Nanobody replacements at a helical site on HypA

A leucine near the end of a helix sits in the middle of this site on the hydrogenase maturation factor HypA from Lolliginicoccus, between a short loop and an N-terminal helix bearing acidic side chains. The binder is a 114-residue nanobody. All structures and effects on binding described here are computed estimates that no experiment has tested.

Target sequence: MHELAITESIVDAVCEHAAGRRVRSVQVEIGALCAVVPDAMHFCFDLATAGTIADGAALDLDIITARARCKACDREFVLVDMILLCDCGSADVDVITGREMCIKSMKVG

Starting nanobody: DVQLQESGGGLVQAGGSLRLSCAASGSTLSNYMTGWWRQAPGKEREFVARINLSGKVYLADSVKGRFTISIDSAENTLALQMNRLKPEDTAVYYCFALGDDAYWGQGTQVTVSS

Numbering is sequential along each chain, not by an antibody scheme. At the start, binder Met33, Trp37, Phe96 and Leu98 surround that leucine, target Leu47. In the binder's CDR2, Arg50 hydrogen bonds to the target backbone at Ala48 and Ala50, while Asn52 and Leu53 meet the N-terminal helix. Each round makes several replacements in the template, the best design so far, and is compared with it.

Round 1. p.Thr28Lys + p.Ser54Lys + p.Leu98Phe + p.Gly99Leu ranks better and becomes the template. In CDR3, Phe98 covers the same target residues as the leucine did, Leu4, Phe43, Cys44 and Leu47, and its ring may fill this hydrophobic patch more fully. Leu99 rests on target Met1, which glycine only grazed. Lys54 brushes target Glu8 and Asp12, and position 28 stays off the interface. The set gains although binder Met33 and Ala102 give up some packing.

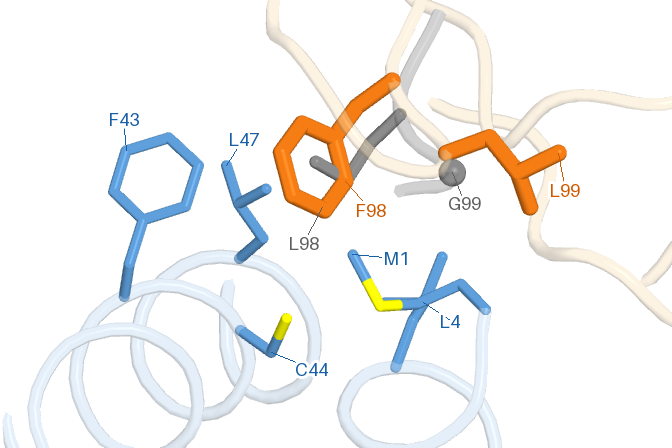
Binder p.Leu98Phe + p.Gly99Leu beside target Met1, Leu4, Phe43, Cys44 and Leu47, with old side chains gray, new ones orange and target residues blue. The close-ups each come from a single predicted structure, whose polar contacts are dashed; the description keeps to bonds found in a majority of the models.

Round 2. p.Arg50Ile + p.Asn52Tyr + p.Leu59Ile ranks far worse, with no reliable binding pose. In the template, Arg50 hydrogen bonds to the backbone of target Leu47, Ala48 and Ala50. Helix ends expose carbonyl oxygens that suit a positively charged donor, a role isoleucine cannot fill. Tyr52 also adds bulk where asparagine lay against target Glu8.

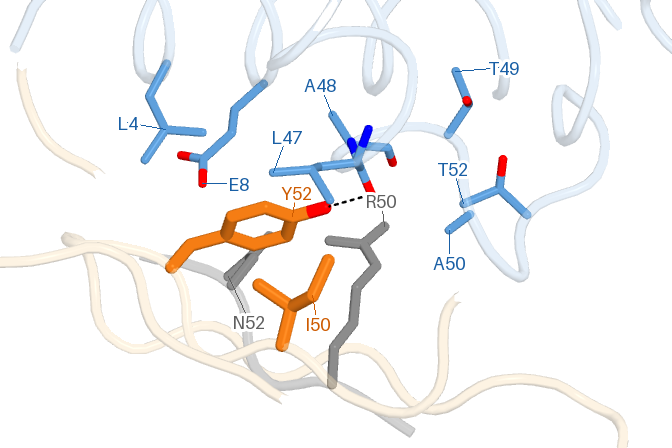
Binder p.Arg50Ile + p.Asn52Tyr near target Glu8, Leu47, Ala48 and Ala50.

Round 3. With p.Arg50Met + p.Asn52Lys + p.Asp100Val, the design ranks far worse and its placement is uncertain. Methionine is long and flexible but lacks arginine's donors. Lys52 could in principle pair with target Glu8, yet does not rescue the set. Asp100 had only a marginal contact with target Met1 to lose.

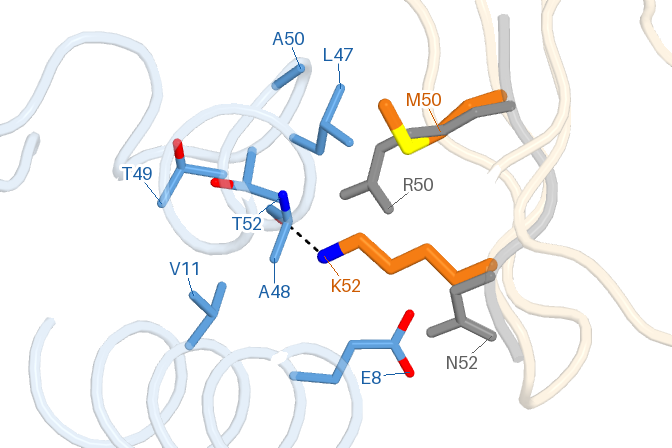
Binder p.Arg50Met + p.Asn52Lys near target Glu8 and Leu47 through Ala50.

Round 4. p.Val57Pro + p.Tyr58Phe + p.Leu99Phe ranks better and is carried forward as the template. Where Leu99 touched target Met1, Phe99 lies against target His2 and hydrogen bonds to it through the backbone. Binder Asp100 also gains a hydrogen bond to His2, so a firmer hold on the N-terminus is a plausible cause. Phe58 keeps tyrosine's contacts with target Gly51 and Thr52, and Pro57, like the valine, makes no lasting contact.

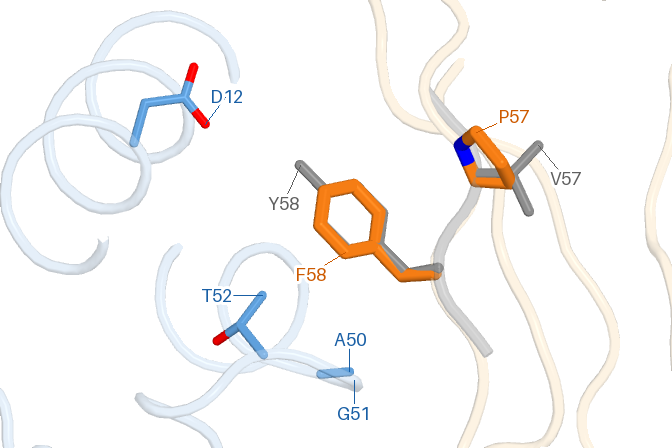
Binder p.Tyr58Phe + p.Val57Pro near target Asp12, Ala50, Gly51 and Thr52.

Round 5. p.Arg50Ile + p.Leu59Ile + p.Phe99Val ranks far worse, and the model cannot place it with confidence. Binder Asn52 is intact this time, so altering it is not necessary for such a drop. The missing Arg50 hydrogen bonds are the likeliest cause, though valine also removes the ring that met target His2.

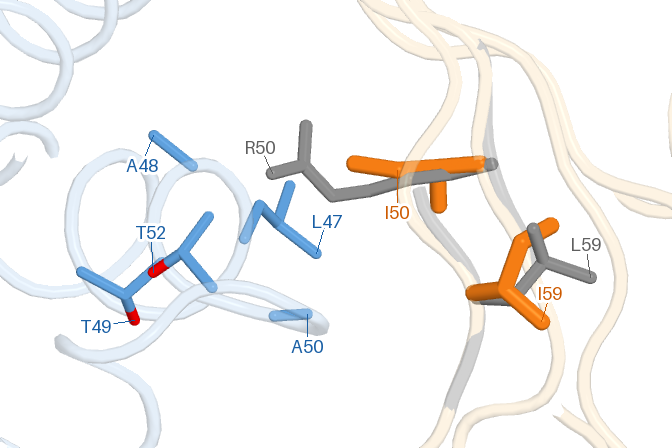
Binder p.Arg50Ile + p.Leu59Ile laid onto the template's pose, near target Leu47 through Ala50 and Thr52.

Round 6. For p.Arg50Tyr + p.Phe99Leu + p.Asp100Glu, the ranking is far worse and no dependable pose emerges. Tyrosine offers a hydroxyl on a rigid, uncharged ring, probably a poor match for a cluster of carbonyls. The other replacements alter both binder residues that held target His2.

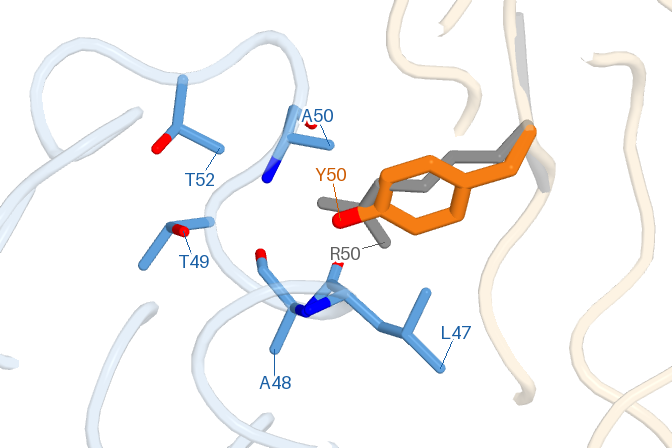
Binder p.Arg50Tyr laid onto the template's pose, near target Leu47 through Ala50 and Thr52.

Round 7. p.Arg50Ser + p.Phe58Trp + p.Phe96Leu + p.Phe99Trp ranks far worse, leaving the pose unresolved. Serine is likely too short to reach the backbone that arginine bound. The rings that met target Gly51 and Thr52, Leu47, and His2 all change too, so their effects cannot be separated.

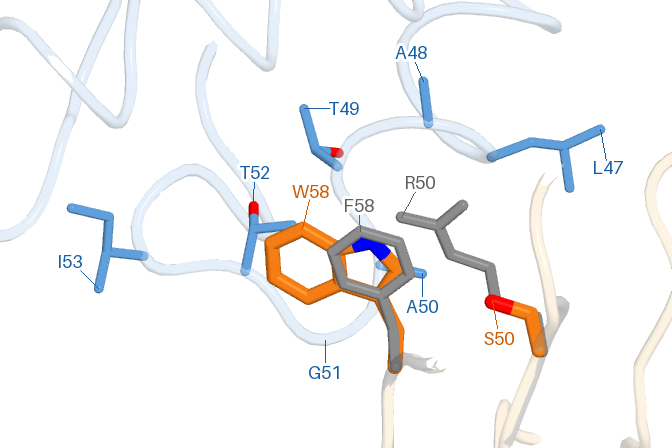
Binder p.Arg50Ser + p.Phe58Trp laid onto the template's pose, near target Leu47 through Ile53.

Round 8. p.Lys28Thr + p.Phe58Tyr + p.Phe98His + p.Phe99Leu ranks worse. His98 keeps target Phe43 and Leu47 but loses Leu4 and Cys44, as might be expected of a smaller, more polar ring on a hydrophobic patch. Leu99 lets go of target His2 and only skims Leu4. Tyr58 preserves the loop contacts and Thr28 makes none, which points to CDR3 as the source of the loss.

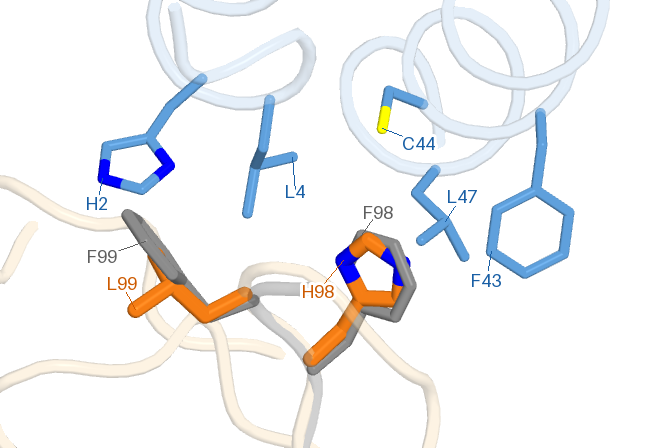
Binder p.Phe98His + p.Phe99Leu near target His2, Leu4, Phe43, Cys44 and Leu47.

Round 9. p.Arg50Lys + p.Leu59Lys + p.Phe98Tyr ranks about level with the template, which stays in place. Lys50 reproduces the hydrogen bonds to the backbone of target Leu47, Ala48 and Ala50, though not arginine's packing. This suggests that a long, positive donor is what counts here. Tyr98 covers the same patch as phenylalanine, and Lys59, like the leucine, just grazes target Gly51.

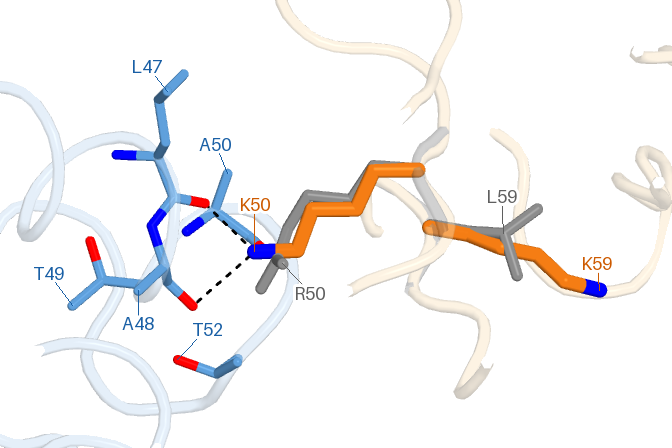
Binder p.Arg50Lys + p.Leu59Lys near target Leu47 through Ala50 and Thr52.

Round 10. The set p.Asn52Ser + p.Lys54Arg + p.Phe58Tyr + p.Phe96Ala ranks worse. Arg54 keeps the salt bridge that the template's Lys54 now makes with target Asp12, and Tyr58 keeps the loop contacts. However, Ser52 scarcely reaches target Glu8, and Ala96 no longer touches target Leu47. Binder Phe98 slips off target Leu4 and Cys44, while Phe99 shifts from target His2 to Met1. Thinner packing probably explains the decline.

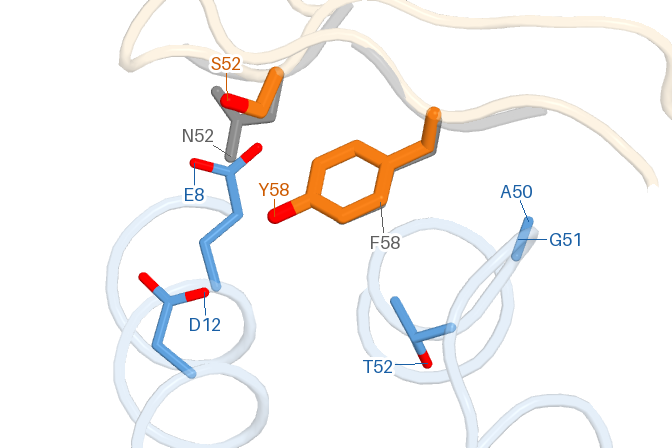
Binder p.Phe58Tyr + p.Asn52Ser near target Glu8, Asp12, Ala50, Gly51 and Thr52.

Round 11. p.Asn52His + p.Leu53Trp + p.Phe58Tyr ranks far worse, without a trustworthy pose even though Arg50 remains. In the template, Leu53 fits against target Leu4, Ala5 and Glu8, and its backbone hydrogen bonds to Glu8. Larger rings at 52 and 53 may crowd this helix face. Tyr58 is a less likely cause, having docked in earlier designs.

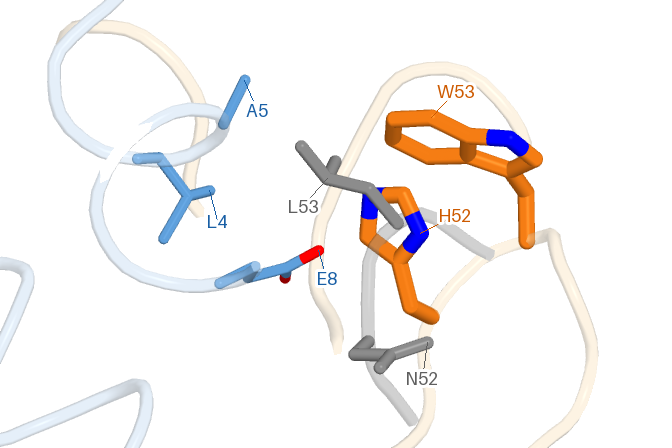
Binder p.Leu53Trp + p.Asn52His laid onto the template's pose, near target Leu4, Ala5 and Glu8.

Round 12. With p.Arg50Asn + p.Leu53Tyr + p.Phe98Tyr, the design ranks far worse and has no convincing pose. Tyr98 was accommodated in round 9, so suspicion falls on CDR2. Asn50 lacks arginine's reach and charge, and Tyr53 brings a bulky ring to the target's N-terminal helix.

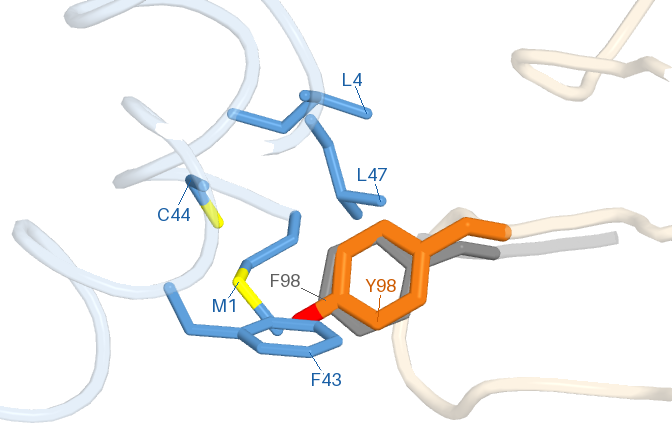
Binder p.Phe98Tyr near target Met1, Leu4, Phe43, Cys44 and Leu47.

Round 13. p.Leu59Trp + p.Phe96Ala + p.Phe98Trp ranks far worse. It still docks, but Ala96 gives up target Leu47, and Trp98 touches only target Phe43 and Leu47, losing Leu4 and Cys44. Binder Asp100 also loses its hydrogen bond to target His2. A larger ring at 98 apparently cannot make up for the missing one at 96. Trp59 stays at the margin, by target Gly51.

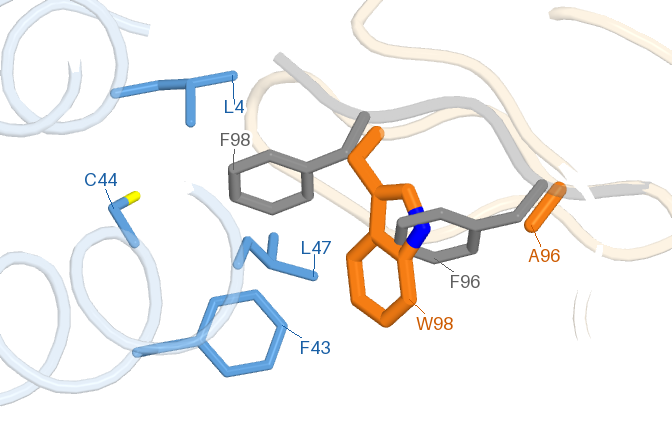
Binder p.Phe98Trp + p.Phe96Ala near target Leu4, Phe43, Cys44 and Leu47.

Round 14. p.Asn52Arg + p.Leu53Met + p.Leu59Gln + p.Asp100Thr ranks far worse, and its position on the target is unclear. As in round 11, both 52 and 53 change, and their longer side chains may fit poorly around target Glu8 despite arginine's complementary charge. Thr100 also removes the carboxylate beside target His2.

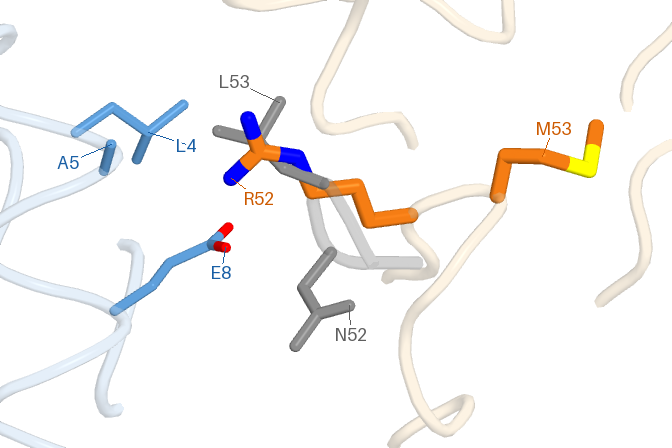
Binder p.Leu53Met + p.Asn52Arg laid onto the template's pose, near target Leu4, Ala5 and Glu8.

Round 15. For p.Lys54Ser + p.Phe58Tyr + p.Phe98Leu + p.Phe99Leu, the ranking is far worse. Ser54 forfeits the salt bridge to target Asp12, and Leu98 misses target Cys44. Leu99 moves to target Met1, and binder Asp100 loses its bond to His2. A new hydrogen bond from Tyr58 to target Asp12 and extra packing by binder Met33 do not compensate, suggesting that the earlier gains lay among the reverted positions.

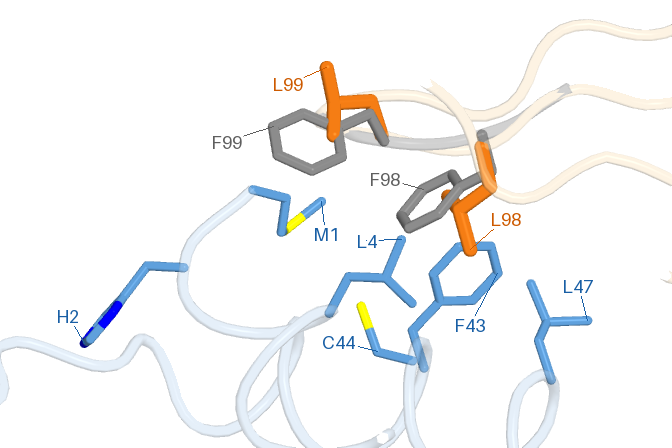
Binder p.Phe98Leu + p.Phe99Leu near target Met1, His2, Leu4, Phe43, Cys44 and Leu47.

Round 16. p.Arg50Glu + p.Phe58Ile + p.Leu59Gly ranks far worse and yields no credible pose. Glutamate would present a negative charge to the target carbonyls that accepted arginine's hydrogen bonds, and is likely repelled. Ile58 also removes the flat ring that lay on target Gly51 and Thr52.

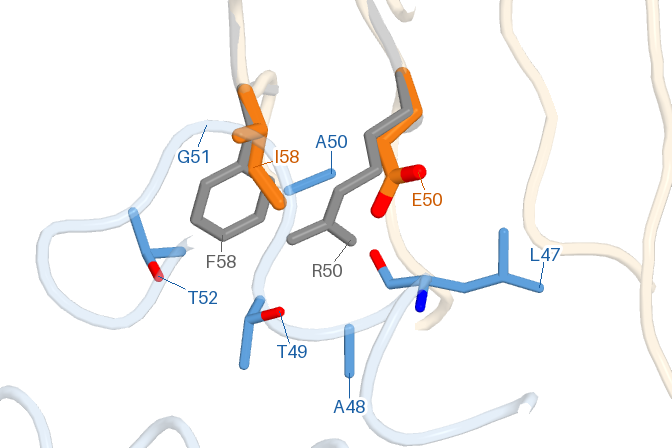
Binder p.Arg50Glu + p.Phe58Ile laid onto the template's pose, near target Leu47 through Thr52.

The best design is the round 4 template, which ranks far better than the start and has a confidently predicted interface. It carries p.Thr28Lys + p.Ser54Lys + p.Val57Pro + p.Tyr58Phe + p.Leu98Phe + p.Gly99Phe.

Final nanobody: DVQLQESGGGLVQAGGSLRLSCAASGSKLSNYMTGWWRQAPGKEREFVARINLKGKPFLADSVKGRFTISIDSAENTLALQMNRLKPEDTAVYYCFAFFDDAYWGQGTQVTVSS

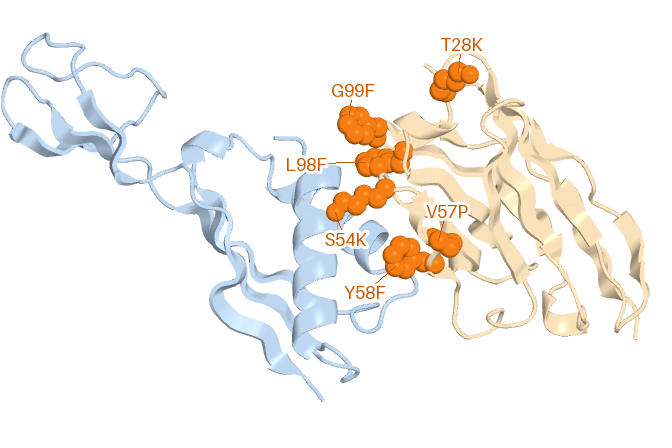
The final complex, with the target pale blue, the binder pale orange and side chains that differ from the start as orange spheres.

The predictions favor a long, positive donor at binder position 50, arginine or lysine, facing the backbone of target Leu47, Ala48 and Ala50. Every design with another residue there lacks a reliable pose, although each carries other changes too. They also favor hydrophobic cover for target Leu47 from binder Met33, Trp37 and Phe96, with phenylalanine or tyrosine at 98 spanning target Leu4, Phe43, Cys44 and Leu47.

Around this center, the preferred binder keeps Asn52 and Leu53 against target Glu8, a positive side chain at 54 for target Asp12, and Phe99 and Asp100 at target His2. Its Phe47 and Phe58 lie along the target loop from Ala50 to Thr52. The models argue against short, neutral or acidic residues at 50, extra bulk at 52 and 53, alanine at 96, and histidine or tryptophan at 98, with the caveat that none of these is tested alone.